A tryptophan, flanked by methionines and phenylalanines, marks the largely helical binding site on this PH domain-containing protein from Zymoseptoria tritici. The starting binder is a 76-residue miniprotein with two helices joined by a loop. All structures and outcomes here are in silico predictions, with designs ranked on their modelled interfaces rather than by experiment.

Target sequence: MASLRDDHESKPSLSAMFSNFTSADVTKWLENMEALLIQAQGYLMDSITTPDQHTQAEQRQMQDANQKFKLAKIAAARAGYLPGGEPDGRSQAELHQEMVELLEQLMTTIMLVSETAQVRRVAMVGSRSDGK

Starting binder: PPSEFEKELRAAFEELDEMEAEADAMDRETEEKAGPSLTPKQREHLEKMARVQKIAIEIRREFGRLALARELAAQA

Co-folded model of the target and the binder:
Amino acid sequence: MASLRDDHESKPSLSAMFSNFTSADVTKWLENMEALLIQAQGYLMDSITTPDQHTQAEQRQMQDANQKFKLAKIAAARAGYLPGGEPDGRSQAELHQEMVELLEQLMTTIMLVSETAQVRRVAMVGSRSDGK
Amino acid sequence: PPSEFEKELRAAFEELDEMEAEADAMDRETEEKAGPSLTPKQREHLEKMARVQKIAIEIRREFGRLALARELAAQA
């Protein structure tokens, strides 16, 4: 298992990697990301039809992820990566950085959803002998 | 010789591969140990959560793949 502190501080972050992309790279990646988020939303919405307490936490986390993606698309449009954006007085560098920060938060939130589900699966394995 | 950035990207791919392998191993262990105890809805929920985890890993892989392609193009 890698050292968490050293790995995170010395490795490229999503922000650093995204900063090297062209406008076309950003556009393509955002389209692919949207397709993957639609799949993830579909999986969670199917689970919602009869949710328990753990599903509600995951639903909230996924709603937060979708909101961050929506805000990131707006920022990308304002920065000129997507059509339909209107300038709001900020520089393109500022708008680009906001978009990247929102995408980083989105990635973290999606990983939290998956980690929550994994922790729940471990707990189910450890407690199945409770008569359930 | 690969740049420092390229080496860090390749290390990140290895970590994502390990994360996916660990998630797959946990899915198999959960099925073997708790599978008979899970209701159909619990099973469906956990399988869908496992798919969301793989989507998150794939998103990071796509990011890294594009970053690596940009780095290699800059070296050419």
């Amino acid at each position: 298992m890698a050292s968490l502190r050293d790995d995170h501080e010395s490795k490229p972050s999503l922000s650093a990697m995204f900063s090297n992309f062209t406008s076309a790279d950003v556009t393509k990646w955002l389209e692919n990301m949207e397709a993957l988020l639609i799949q993830a939303q579909g999986y969670l919405m199917d689970s919602i039809t009869t949710p328990d307490q753990h599903t509600q936490a995951e639903q909230r986390q996924m709603q937060d992820a979708n909101q961050k993606f929506k805000l990131a698309k707006i920022a990308a449009a304002r920065a000129g990566y997507l059509p339909g954006g209107e300038p709001d007085g900020r520089s393109q560098a500022e708008l680009h950085q906001e978009m990247v920060e929102l995408l980083e938060q989105l990635m973290t939130t999606i990983m939290l959803v998956s980690e929550t589900a994994q922790v729940r699966r471990v707990a189910m394995v450890g407690s199945r002998s409770d008569g359930k | 010789p690969p740049s420092e950035f390229e080496k860090e990207l390749r290390a990140a791919f290895e970590e994502l591969d390990e994360m996916e392998a660990e998630a797959d191993a946990m899915d198999r262990e959960t099925e073997e140990k708790a599978g008979p105890s899970l209701t159909p809805k619990q099973r469906e929920h956990l399988e869908k959560m496992a798919r969301v985890q793989k989507i998150a890993i794939e998103i990071r892989r796509e990011f890294g793949r594009l970053a690596l392609a940009r780095e290699l193009a800059a070296q050419a």

The binder's second helix runs from that tryptophan, target W29, past target L36 and Y43, while its first helix reaches target M17 at one end and R121 at the other. Each mutant is made from the incumbent, the best binder so far, and is compared with it.

E15Y, in the first helix, is predicted to be harmless. Neither glutamate nor tyrosine keeps a steady contact with the target, so the new ring has no evident partner. The starting design remains the incumbent.

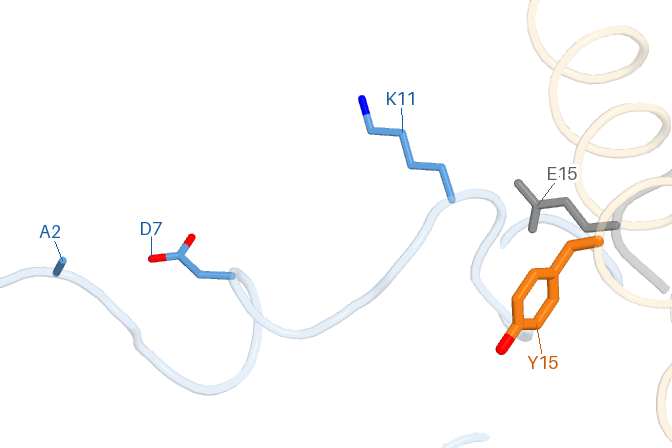
E15Y near target A2, D7 and K11, with the old side chain gray, the new one orange and the target's residues blue. Throughout, dashed lines are the polar contacts of just the one model drawn; the discussion ignores those that don't recur across predictions.

E44Q, in the second helix, leaves the ranking about level and is not kept. The glutamate only grazes target D46, and the glutamine has no lasting contact, so any charge repulsion relieved is probably minor.

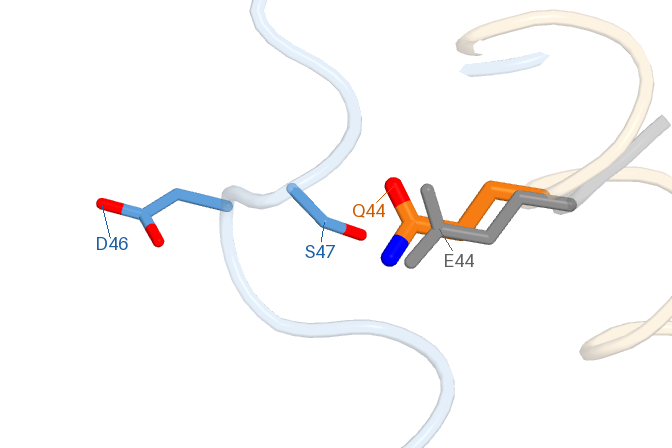
E44Q beside target D46 and S47.

M26W+V52S+F63I underperforms in silico and is discarded. In the incumbent, M26 lies against target Q118 and V122, V52 against target A40 and Y43, and F63 in the hydrophobic patch around target F21 and W29. Shrinking two of these nonpolar side chains could be costly, but the mutant cannot be placed reliably on the target, and no single mutation can be blamed.

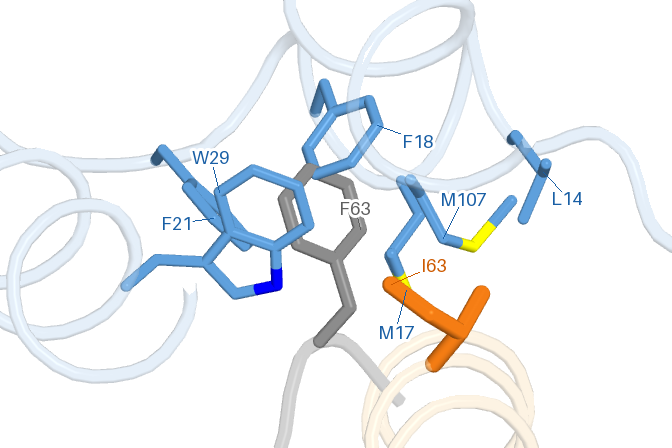
F63I with target M17, F18, F21 and W29.

E8L makes little difference to the prediction and is dropped. Leucine rests on target P12 just as glutamate does, suggesting that this loop contact gains little from a more hydrophobic partner.

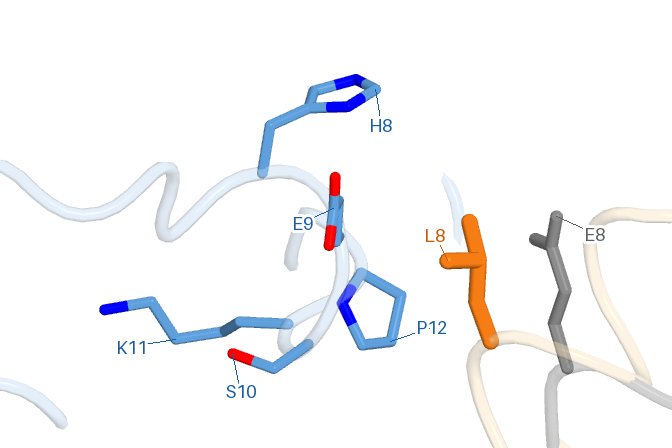
E8L next to target K11 and P12.

H45R+M49A, both in the second helix, ranks alongside the incumbent, which stays. Position 45 trades hydrogen bonds to target S47, E58 and R120 for packing against target I48 and M124. Position 49 gives up target L44, E58, V113 and A117 and touches target R121 instead. The contacts do not explain why these losses are tolerated.

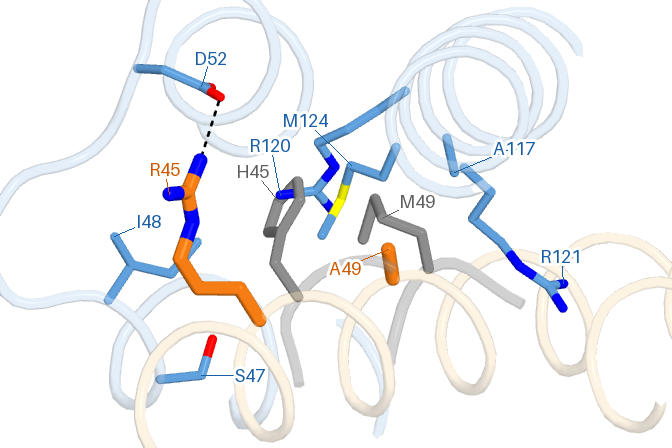
H45R+M49A with target S47, I48, R121 and M124.

F5Q+L46F comes out far ahead in the prediction and becomes the incumbent. Where F5 leans on target P12 and M17, glutamine hydrogen-bonds to target S19 and the backbone of target A16. F46 keeps the leucine's contacts with target R121 and M124 and adds target A117 and R120, a flat ring suiting the aliphatic stems of arginines. The binder also shifts, bringing its A12 and F13 onto target M17. Either mutation, or the pair, could account for the gain.

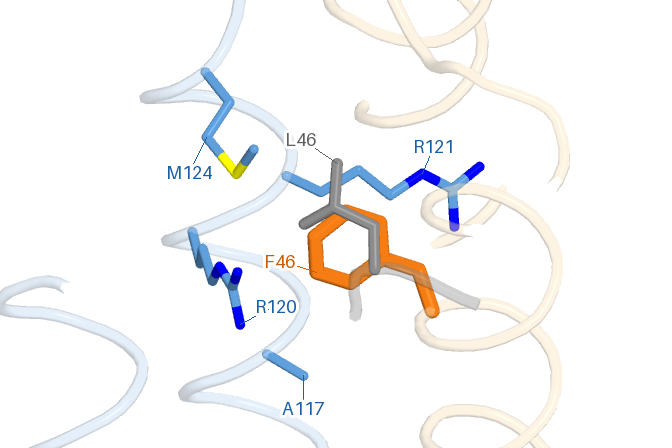
L46F among target A117, R120, R121 and M124.

S37D+F63M ranks far lower and is rejected. Aspartate sits more firmly against target V125 than serine does, putting a charge beside a nonpolar group. Methionine retains target F21 and W29 and gains F18, but loses the phenylalanine's contacts with target D25 and K28. Losing an aromatic ring among aromatics is a plausible cost, though it cannot be separated from the aspartate's effect.

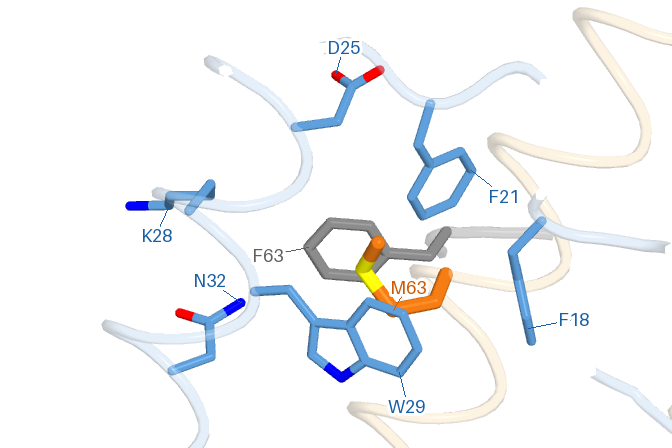
F63M with target F18, F21, D25, K28 and W29.

G64L, in the second helix, is predicted to be very harmful and is not adopted. Glycine just brushes target M17, whereas leucine finds no steady partner. The binder moves, and its Q5 loses the hydrogen bonds to target A16 and S19. The added bulk may disturb how this particular incumbent sits.

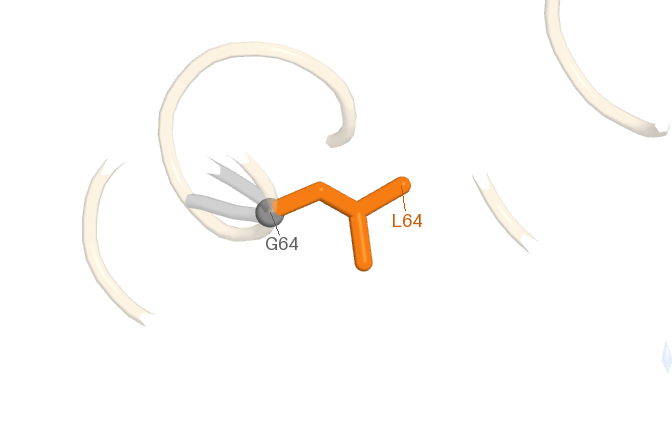
G64L, with the old binder laid onto the new pose and no target residue near enough to be drawn.

Q42H+F46Q comes out roughly even, so the incumbent stands. Position 42 moves from target M124 to R121, and Q46 replaces the ring's broad packing with contact to target Q118, including a hydrogen bond to its backbone. The ring therefore seems dispensable, at least alongside H42.

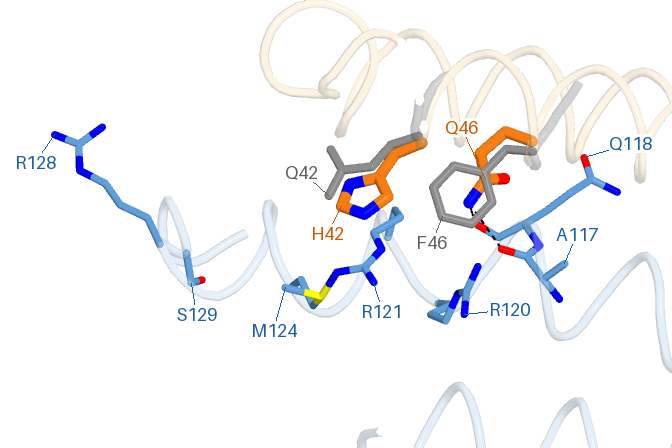
Q42H+F46Q near target Q118, R121 and M124.

V52I+I55K+G64L outperforms the incumbent in silico and replaces it. Isoleucine keeps the valine's contacts with target A40 and Y43 and extends to target L36 and Q39. Lysine still lies along target L36, as I55 does, while its amine adds a hydrogen bond to target Q39. L64 now reaches target F18, where glycine only skims M17. Since G64L alone fares so poorly, its effect appears to depend on the accompanying mutations, neither of which is tested singly.

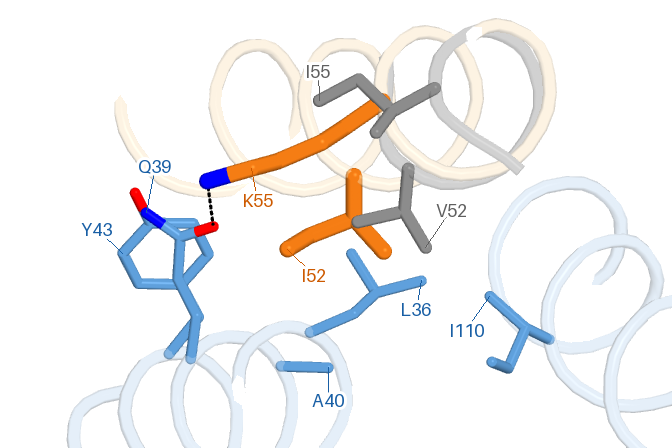
V52I+I55K against target L36, Q39, A40 and Y43.

R60A ranks higher and is carried forward. Arginine forms a salt bridge with target E104 and touches target M107; alanine loses the bridge, keeps M107 and gains target W29. A small nonpolar side chain probably lets the helix settle against this hydrophobic surface, which may be worth more than an ion pair.

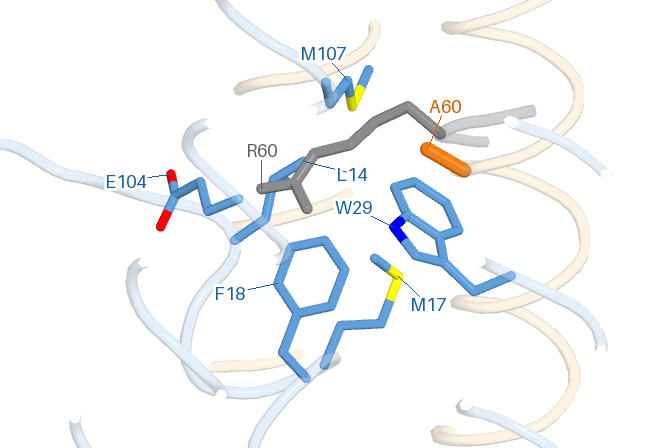
R60A with target W29, E104 and M107.

Q5D+K33P+K55R falls far behind in the prediction and is set aside. Positions 5 and 33 lose their faint contacts, with target A16 and N20 and with target V122 and V125 respectively. Arginine stays on target L36 but lacks the lysine's hydrogen bond to target Q39, and the binder shifts. Proline may distort the first helix, although its share of the loss is unknown.

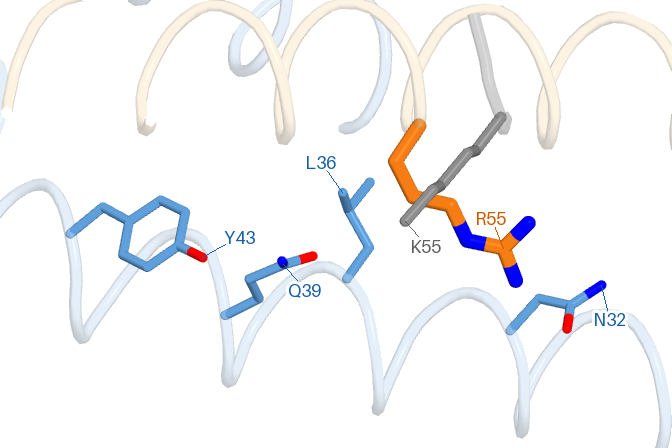
K55R with target N32, L36, Q39 and Y43.

F46L is neutral in silico and is not retained. In this incumbent the ring touches only target R121, while leucine meets target A117 and Q118 as well. Phenylalanine offers no clear advantage here, which hints that F5Q contributes to the earlier gain, although the background has since changed.

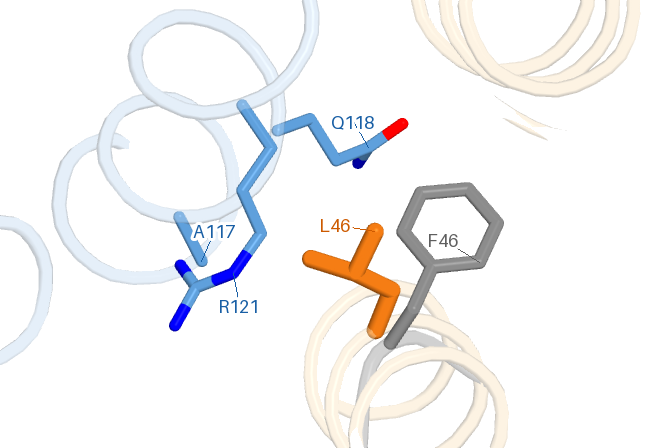
F46L beside target A117, Q118 and R121.

K33M+L38Y+K55M ranks much like the incumbent, which is kept. Position 33 remains marginal, and in the loop Y38 adds a hydrogen bond to target R121 and contact with target M124 to the leucine's packing on R121. M55 holds target L36 without bonding to Q39, so that bond seems either inessential or offset by the tyrosine.

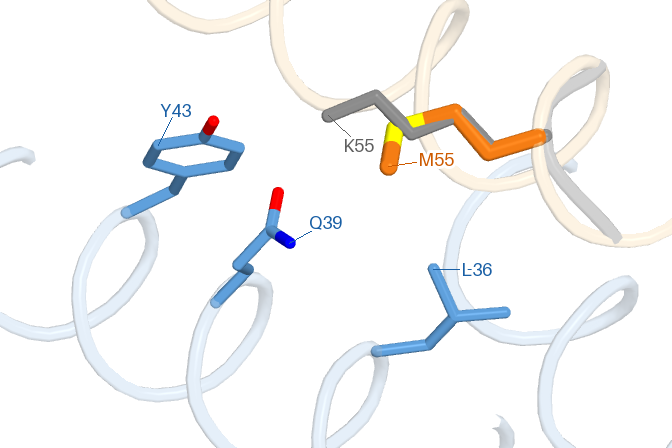
K55M with target L36, Q39 and Y43.

I52V+A56Q brings no appreciable predicted change and is passed over. Valine keeps target Y43 and touches L36, but loses Q39 and A40. Whereas alanine meets only target M107, glutamine also reaches target M33, L36, I110 and M111, hydrogen-bonding to the backbones of M107 and M111. The cost of burying a polar amide, or of shortening residue 52, may cancel these gains.

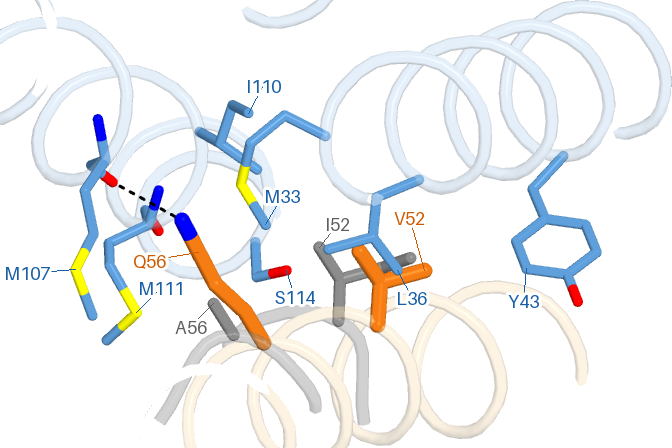
I52V+A56Q among target L36, Y43, M107 and M111.

M26L is predicted to be harmless, and the incumbent is unchanged. Both side chains lie against target E115 and Q118, so either medium-sized nonpolar residue appears to serve.

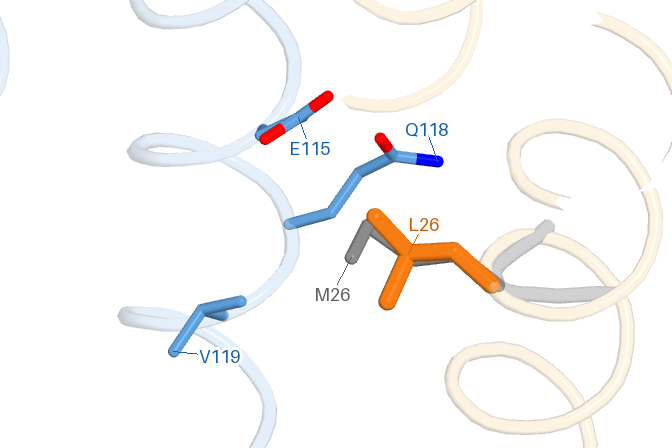
M26L beside target E115, Q118 and V119.

The best design overall carries F5Q+L46F+V52I+I55K+R60A+G64L. It ranks far above the start, and its interface is modelled with confidence.

Final binder: PPSEQEKELRAAFEELDEMEAEADAMDRETEEKAGPSLTPKQREHFEKMARIQKKAIEIAREFLRLALARELAAQA

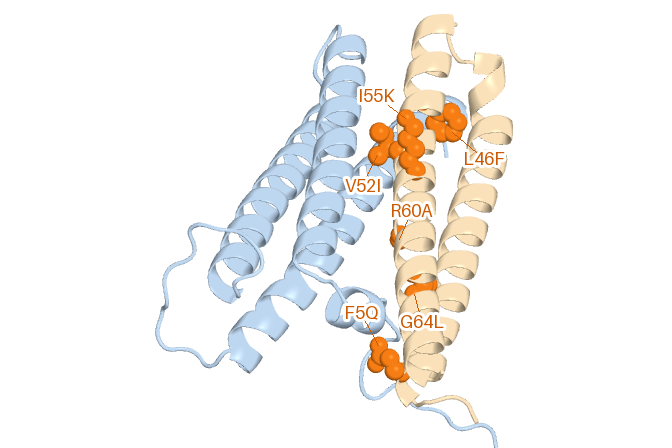
The final complex, with the target pale blue, the binder pale orange and the side chains that differ from the start as orange spheres.

The predictions favor a binder whose second helix presents a mostly nonpolar face to this target. Binder I59, A60 and F63 surround target W29, with F63 also covering target M17 and F21. The clearest preference is for alanine over arginine at 60, even at the price of a salt bridge. An aromatic ring at 63 is the prudent choice, since both mutants lacking it rank lower, albeit with other mutations present. Further along, a branched hydrophobic residue at 52 suits target A40 and Y43, and a long side chain such as lysine or methionine at 55 suits target L36.

The margins appear more forgiving. Binder position 46 accepts phenylalanine or leucine beside target R121, and 26 accepts methionine or leucine beside target Q118. Polar links from binder T30 to target Q118, E31 to target R121 and R70 to target D25 border the modelled interface. The predictions argue against enlarging position 64 without regard to the rest of the helix and, less firmly, against proline at 33 or aspartate at 37. They give no reason to add bulk at 8 or 15, or to pursue extra contacts for their own sake.